The target is an RNase H type-1 domain-containing protein from Fagaceae.

Target sequence: MKQDIIYPPVKWTPPPKPVYKANFDAALFEHVGLAGLGVVLRDSGGNVIAALSEKIKLPQTVELAEALAARRAVIFAAELSIFKVMVEGDCLRVIQALNGQGSCLTMFGHVVEETRRLGSCLELCSFHHVKREGNKLAHSLARRAVLSANVDVWVEELPEDLDAVFQGDFAM

Starting nanobody binder, numbered sequentially along its chain: EVQLVESGGGLVQAGESLRLSCAASGSISKYLAVGWYRQPPGKQREGVAAILKRGRTNYAESVKGRFAISKANAKNTVYLQMNSLRPEDTAVYYCKVLGIGEIYWGQGTQVTVSS

Predicted structure:
């Protein structure tokens, strides 16, 4: 029987063919007034299609930073002509807002509404919550962003310092 | 900065083929992705096809099996072979290149498919 409470996945799992999975996260660097956005796109075999680390000015709240990361994930998929994507992150409030209906009246609501609109232009775009343990690569990319000039992008590769994190998703 | 010039558009009957070309003013081999978008009458611009830097191709479901994207790095040119054209393929077709932190668009070429 179905549980009354649905728990998010504990570890990262690949998407079903022919769908891609975009994981997103944000990291705050309040002492320097910055935040980092991390996004990684992987196919059904767990292969990295593309990844980015983007440094931005510090948003007002952590939820706004996470919503901006979600928007960046949808934009990134569209930029790469990836039309079927599952978008996954570890900020429950943002994922719940993205899956809600109608106007979102939170401090991050305008970003959520834009993200829904951008996703509707794809053939499939769904939003899913995952615990941090299943979002490690996106988290590492977000934290890494403080080192970038503005944005770093990798296509069909990752920065070498993230190889162990990537392999960890398979060992689980 | 790269400049992109599309060509090969025109008026054709349903079932016919066209080949679009996009000539770039500089090297395209270094960009993360190159591809084609289209804007049908009264609709927003939508993705059609792309080639990633290492050769993986992506297609919109509506064109899969009918359209083929390719590139010739030595000629700095991207192609879109469009077979079995349908009236719903009518649109302005745009070439796009994606770089790190930058996007370049062509001016577009009109494709019109009559029944």
């Amino acid at each position: 029987m179905k549980q009354d409470i649905i728990y998010p996945p504990v570890k990262w799992t690949p998407p079903p063919k022919p769908v891609y999975k975009a994981n997103f996260d944000a990291a705050l660097f309040e002492h320097v007034g910055l935040a980092g956005l991390g996004v990684v796109l992987r196919d059904s075999g767990g292969n990295v299609i593309a990844a980015l680390s983007e440094k931005i000015k510090l948003p007002q709240t952590v939820e706004l930073a996470e919503a901006l990361a979600a928007r960046r994930a949808v934009i990134f998929a569209a930029e790469l002509s990836i039309f079927k994507v599952m978008v996954e992150g570890d900020c429950l409030r943002v994922i719940q807002a993205l899956n809600g209906q109608g106007s979102c009246l939170t401090m991050f609501g305008h970003v959520v509404e834009e993200t829904r609109r951008l996703g509707s232009c794809l053939e499939l775009c769904s939003f899913h919550h995952v615990k941090r343990e299943g979002n490690k690569l996106a988290h590492s990319l977000a934290r890494r962003a403080v080192l970038s000039a503005n944005v770093d992008v990798w296509v069909e590769e990752l920065p070498e310092d993230l190889d162990a994190v990537f392999q960890g998703d398979f060992a689980m | 900065e790269v400049q992109l010039v599309e060509s090969g558009g025109g008026l054709v009957q349903a079932g016919e083929s066209l080949r679009l070309s996009c000539a770039a003013s500089g090297s395209i081999s270094k960009y993360l992705a190159v591809g084609w978008y289209r804007q049908p009458p009264g609709k927003q611009r939508e993705g059609v096809a792309a080639i990633l830097k290492r050769g993986r191709t992506n297609y919109a479901e509506s064109v899969k099996g009918r359209f083929a994207i390719s590139k010739a790095n030595a000629k700095n040119t991207v192609y879109l072979q469009m077979n079995s054209l349908r009236p719903e393929d009518t649109a302005v077709y745009y070439c796009k290149v994606l770089g790190i932190g930058e996007i370049y668009w062509g001016q577009g070429t009109q494709v019109t498919v009559s029944s």

All structures and outcomes here are computational predictions about the binding interface, not measurements.

The first step is I103V, in the binder's CDR3, where Ile103 rests against the target's Glu79. Does this substitution loosen the binder's hold?

Prediction: No, the hold is about the same, and the starting design remains the current lead. The shorter valine makes no lasting contact with the target, which suggests that the isoleucine's contact contributes little.

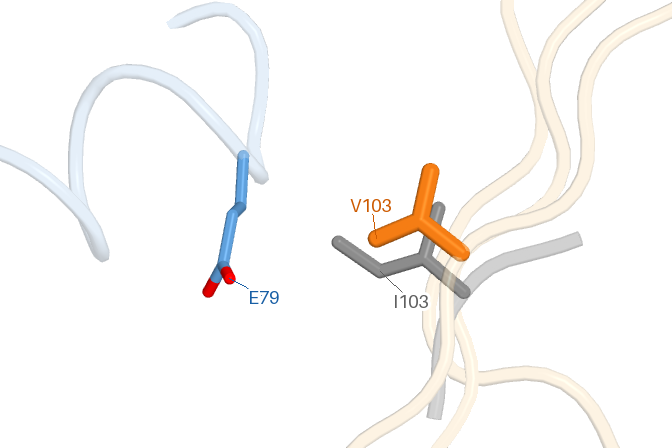
I103V beside the target's Glu79, with the old side chain in gray, the new one in orange and target residues in blue. The close-ups each come from a single predicted structure, whose polar contacts are dashed; the text follows the consensus of the predictions, so the two can differ.

The binder's Gly101, also in CDR3, only grazes the target's Val151. What verdict would you give G101L?

Prediction: Favourable; binding goes up, and this variant becomes the current lead. Leucine packs against Val151, probably supplying nonpolar surface that glycine cannot offer. Elsewhere, the binder's Arg56 gains a salt bridge to the target's Glu156.

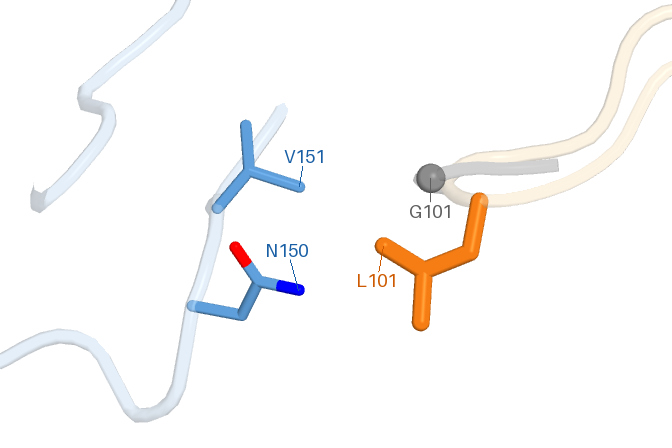
G101L with the target's Asn150 and Val151.

In CDR2, the binder's Asn58 hydrogen-bonds to the target's Tyr20 and the backbone of Leu80. Would N58I be preferred over the current lead?

Prediction: Yes, it binds better, and N58I joins G101L in the lead. Isoleucine gives up the hydrogen bonds and nestles against the target's Ile82, so nonpolar packing seems the better fit here. CDR2 also shifts its contacts: Leu52, Lys53 and Arg54 gain interactions with the target's Val155 or Glu156, while Leu52 leaves Leu80, and Arg56 loses Ile49 and its bridge to Glu156.

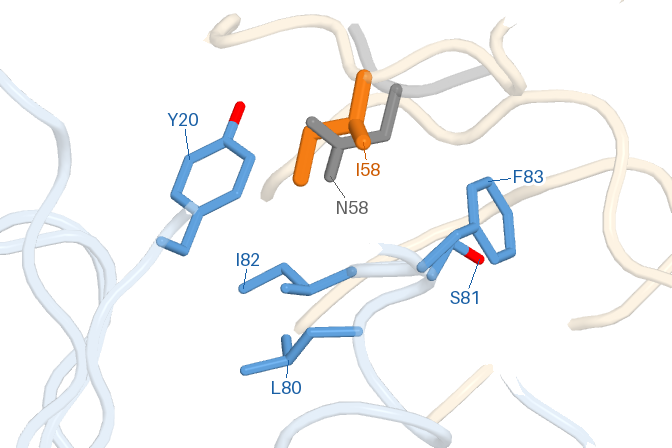
N58I with the target's Tyr20 and the stretch from Leu80 to Phe83.

The binder's Leu98, in CDR3, lies against Glu79 and Leu80 on a target helix. With L98F, is binding stronger or weaker?

Prediction: Much weaker, so the lead stands. Phenylalanine keeps those partners and also reaches the target's Phe76, while the binder's Lys53 loses touch with Val155. The contacts do not readily explain so large a drop, though the ring may be too bulky to sit comfortably.

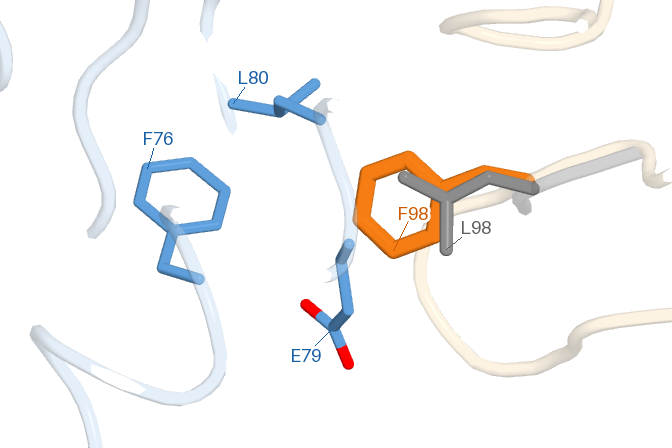
L98F with the target's Phe76, Glu79 and Leu80.

Next comes R54Y + I100L. In CDR2, Arg54 forms a salt bridge with the target's Glu157, packs against Glu156 and hydrogen-bonds to it through the backbone. In CDR3, Ile100 touches the target's Val153. Does the pair reduce the binder's hold?

Prediction: Yes, the hold is reduced, and neither substitution is kept. Tyr54 retains only the packing against Glu156, while Leu100 touches both Val151 and Val153. The lost salt bridge is a plausible cause, but the two effects cannot be separated.

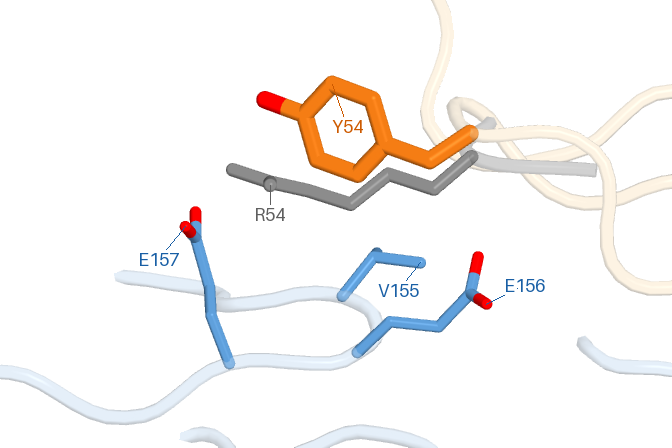
R54Y with the target's Val155, Glu156 and Glu157.

R54E changes only that arginine, the binder's partner for the target's Glu156 and Glu157. How would you judge it?

Prediction: Unfavourable; binding falls sharply, and the lead is unchanged. The variant cannot be placed on the target with confidence. Glutamate would bring a negative charge up to acidic neighbours, probably turning attraction into repulsion.

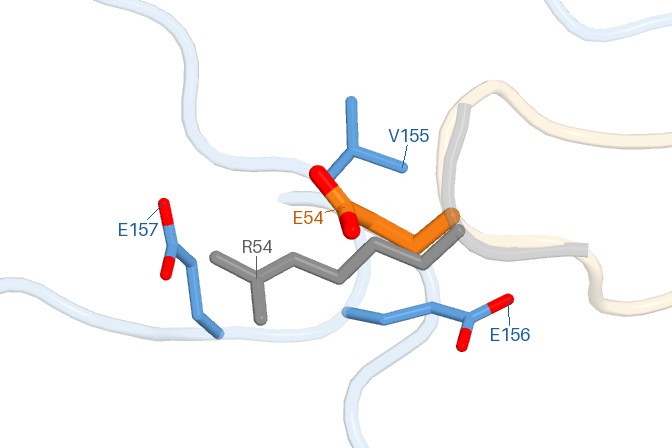
R54E with the target's Val155, Glu156 and Glu157.

Now consider L52T + K96I. Leu52, in CDR2, sits against the target's Val155 and Glu156, and Lys96, in CDR3, hydrogen-bonds to the backbone of the target's Glu79. Would you choose this variant over the current lead?

Prediction: No, the lead binds far better and stays. No reliable binding arrangement emerges. Threonine offers less nonpolar surface than leucine, and isoleucine's side chain cannot donate a hydrogen bond, so either substitution could be responsible.

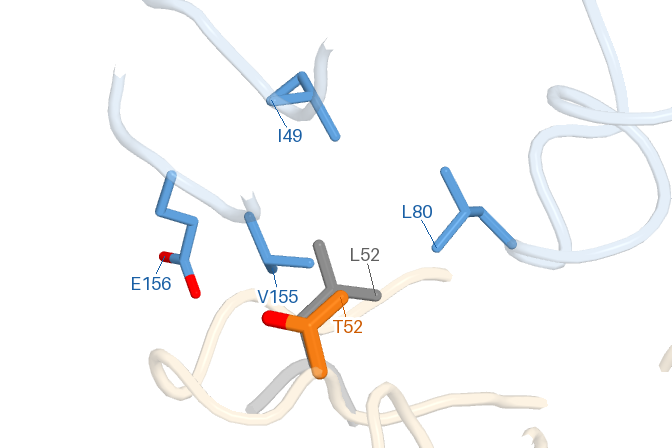
L52T, laid onto the earlier design's pose, with the target's Ile49, Leu80, Val155 and Glu156.

A50H + R54Y alters two CDR2 positions: Ala50, which just brushes the target's Leu80 and Ser81, and Arg54, which engages Glu156 and Glu157. Stronger or weaker?

Prediction: Far weaker, and the pair is dropped. The binder's placement becomes uncertain. Tyrosine again removes the positive charge facing the acidic loop, and histidine may crowd a space that suits alanine.

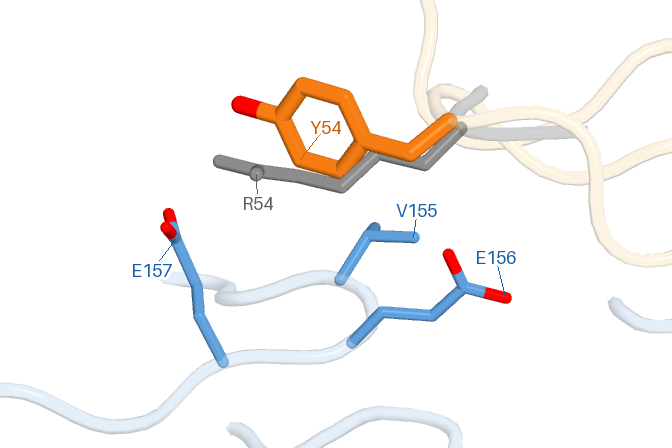
R54Y with the target's Val155, Glu156 and Glu157.

The step I58T returns to the binder's Ile58, which packs against the target's Ile82. Does it weaken the hold?

Prediction: Yes, greatly, so isoleucine stays. Threonine trades that packing for a hydrogen bond to the backbone of the target's Ser81. The binder's Leu52 regains Leu80, and Arg56 regains Ile49 while losing its packing against Asp43. Since asparagine and threonine both form hydrogen bonds yet trail isoleucine, this position appears to reward nonpolar bulk.

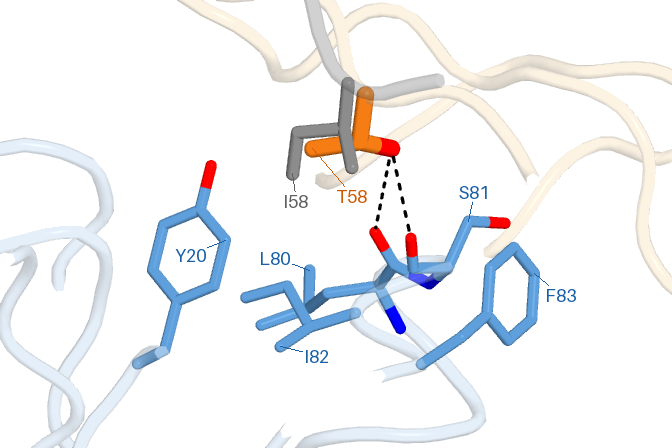
I58T with the target's Tyr20 and the stretch from Leu80 to Phe83.

In A33M + R56V, the CDR1 residue Ala33 starts out scarcely touching the target's Leu80. Arg56, in CDR2, packs against the target's Asp43 and Glu156 and forms a salt bridge with Asp43. What is your verdict?

Prediction: Unfavourable; binding drops steeply, and the lead holds. No dependable complex is obtained. Valine cannot make the salt bridge, and methionine may need more room than is available, but neither is tested alone.

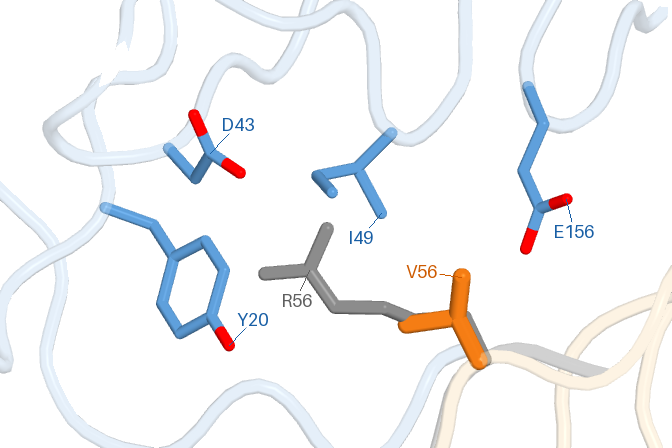
R56V with the target's Tyr20, Asp43, Ile49 and Glu156.

K96R + I100H changes CDR3, where Lys96 hydrogen-bonds to the backbone of the target's Glu79 and Ile100 leans on the target's Val153. Would this variant be preferred over the current lead?

Prediction: Yes, it binds better, and both substitutions are carried forward with G101L and N58I. Arg96 keeps the hydrogen bond and also packs against Glu79, while His100 hydrogen-bonds to the backbone of Val151. The binder's Leu101 now reaches Phe76 and Val153, and Arg56 swaps packing on Asp43 for Ile49. CDR3 seems to settle more snugly between the target's helix and strand, though the credit cannot be divided between the two substitutions.

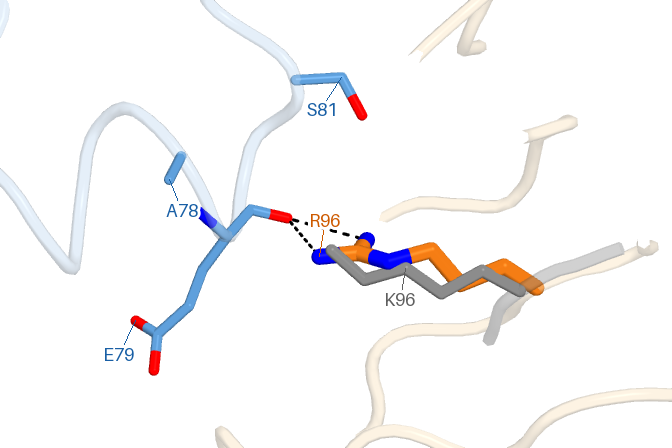
K96R with the target's Ala78, Glu79 and Ser81.

Y59D + L98D replaces CDR2's Tyr59, which skims the target's Phe83, and CDR3's Leu98, which packs against Glu79 and Leu80. Which word fits its binding, stronger or weaker?

Prediction: Weaker by a wide margin, so neither is kept. The binder has no convincing position on the target. Asp98 would replace nonpolar packing with a negative charge beside Glu79, a likely penalty, although Asp59 may contribute too.

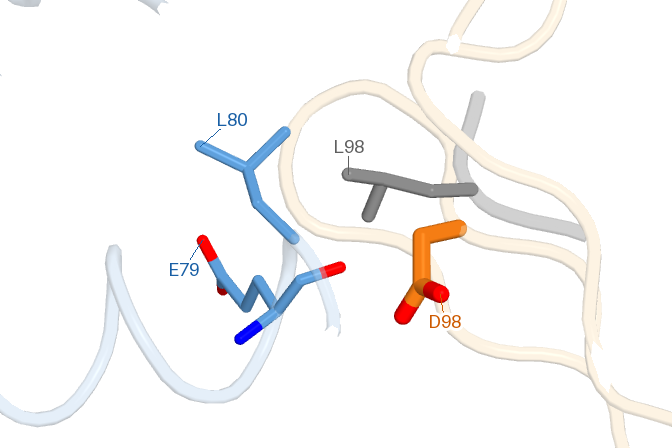
L98D with the target's Glu79 and Leu80.

L52I + L98I swaps two binder leucines for their isomer. In the current lead, Leu52 contacts the target's Leu80, Val155 and Glu156, and Leu98 contacts Glu79 and Leu80. Does the hold suffer?

Prediction: Yes, severely, and both leucines stay. The modelling yields no trustworthy arrangement. Isoleucine is similarly hydrophobic but branches closer to the backbone, which suggests that shape matters at one or both positions.

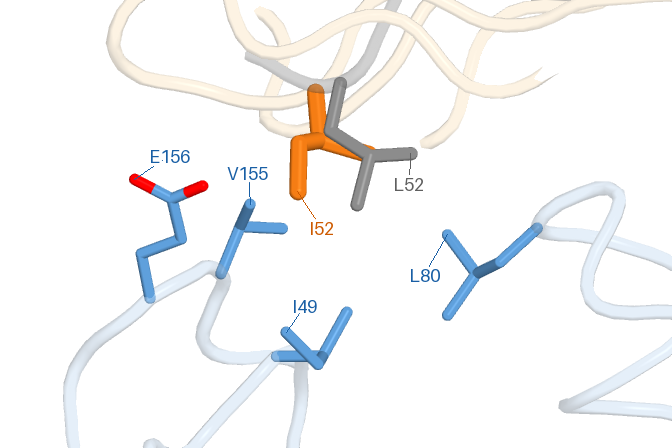
L52I with the target's Ile49, Leu80, Val155 and Glu156.

R96V + L98H replaces binder residues that meet the target's helix: Arg96 packs against Glu79 and hydrogen-bonds to its backbone, and Leu98 covers Glu79 and Leu80. What verdict does it earn?

Prediction: Unfavourable; binding goes far down, leaving the lead in place. How this variant would sit is unclear. Valine cannot supply arginine's hydrogen bond, and histidine puts a polar ring beside Leu80; either may undo the fit.

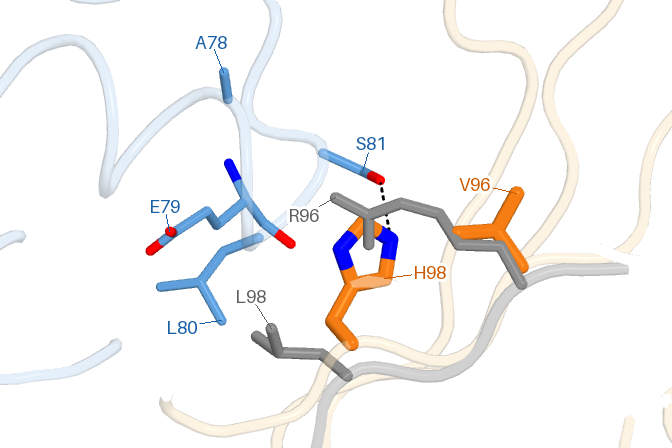
R96V + L98H with the target's Ala78, Glu79, Leu80 and Ser81.

For A50H + G55Y, both in CDR2, Ala50 has only a glancing contact with the target's Ser81, while Gly55 hydrogen-bonds through its backbone to the target's Glu156. Would you favour the variant over the current lead?

Prediction: No, the lead binds better and is retained. His50 packs against Ser81 and hydrogen-bonds to it, but Tyr55 loses the backbone bond and hardly reaches Glu156. The binder's Arg56 regains packing against Asp43, while Arg96 loses its packing against Glu79. The loop may need glycine's flexibility, though histidine could also be at fault, as both variants containing it fare worse.

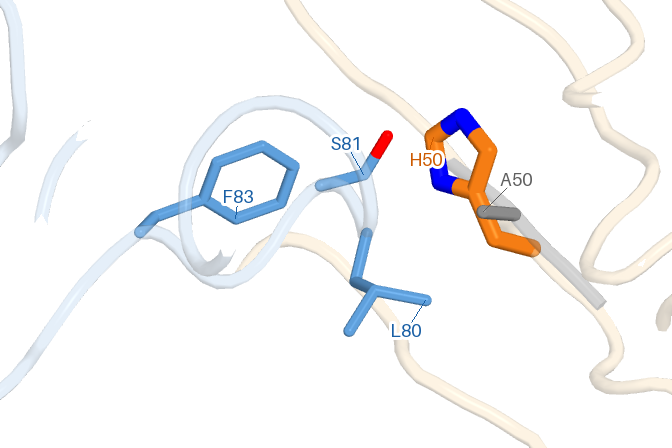
A50H with the target's Leu80, Ser81 and Phe83.

L52F changes only the binder's Leu52, set among the target's Leu80, Val155 and Glu156. Is binding stronger or weaker?

Prediction: Much weaker, so leucine is kept. No credible bound arrangement is found. The rigid ring probably does not fit this space, in keeping with the poor showing of the variants carrying threonine or isoleucine here.

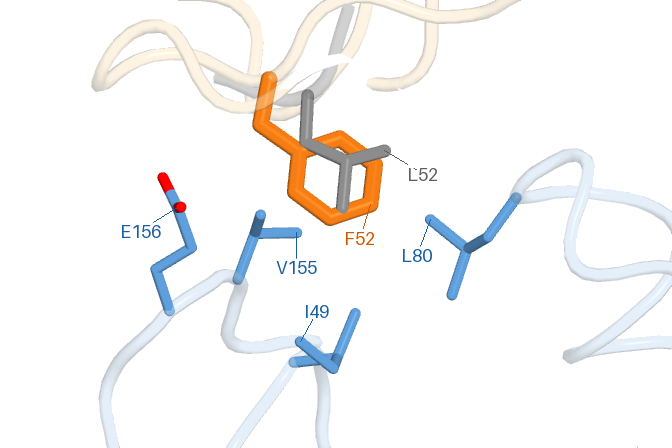
L52F with the target's Ile49, Leu80, Val155 and Glu156.

The best design overall carries N58I + K96R + I100H + G101L. It is predicted to bind far better than the starting nanobody, with a confidently modelled interface.

Final sequence: EVQLVESGGGLVQAGESLRLSCAASGSISKYLAVGWYRQPPGKQREGVAAILKRGRTIYAESVKGRFAISKANAKNTVYLQMNSLRPEDTAVYYCRVLGHLEIYWGQGTQVTVSS

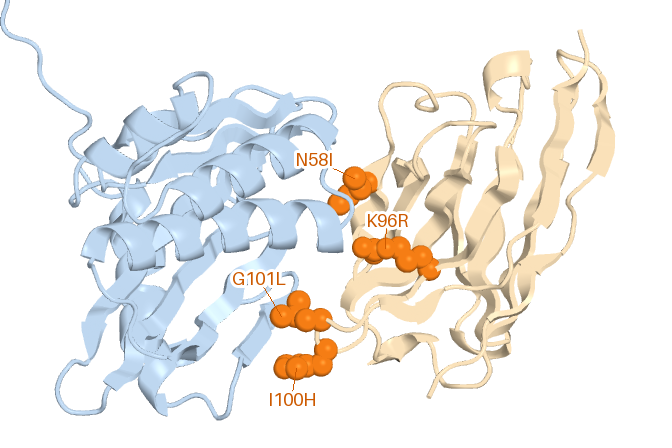
The whole final complex, with the target in pale blue, the binder in pale orange and the side chains that differ from the start as orange spheres.

The predictions favour well-fitted nonpolar side chains at the core of this interface. The binder's Leu52 spans the target's Leu80 and Val155, Leu98 lies on Glu79 and Leu80, Ile58 covers Ser81 to Phe83, and Leu101 meets Phe76, Val151 and Val153.

Around them, the predictions favour positive charge facing the target's acidic residues: Arg54 toward Glu157 and Arg56 toward Asp43. Arg96 and His100, supported as a pair, offer hydrogen bonds to the backbone at Glu79 and Val151, and Gly55 keeps a backbone bond to Glu156. The binder's Leu32, Tyr37, Ala60 and Glu61 also make contacts but are never varied, while position 103 tolerates valine.

The clearest things to avoid are phenylalanine at 52 or 98, negative charge at 54 and small polar residues at 58. The paired substitutions also caution against enlarging Ala33, Ala50 or Gly55, removing the positive charge at 56 or 96, or replacing both core leucines with isoleucine. On this target, an added contact improves predicted binding only when the new side chain also seems to suit the shape and chemistry of its surroundings.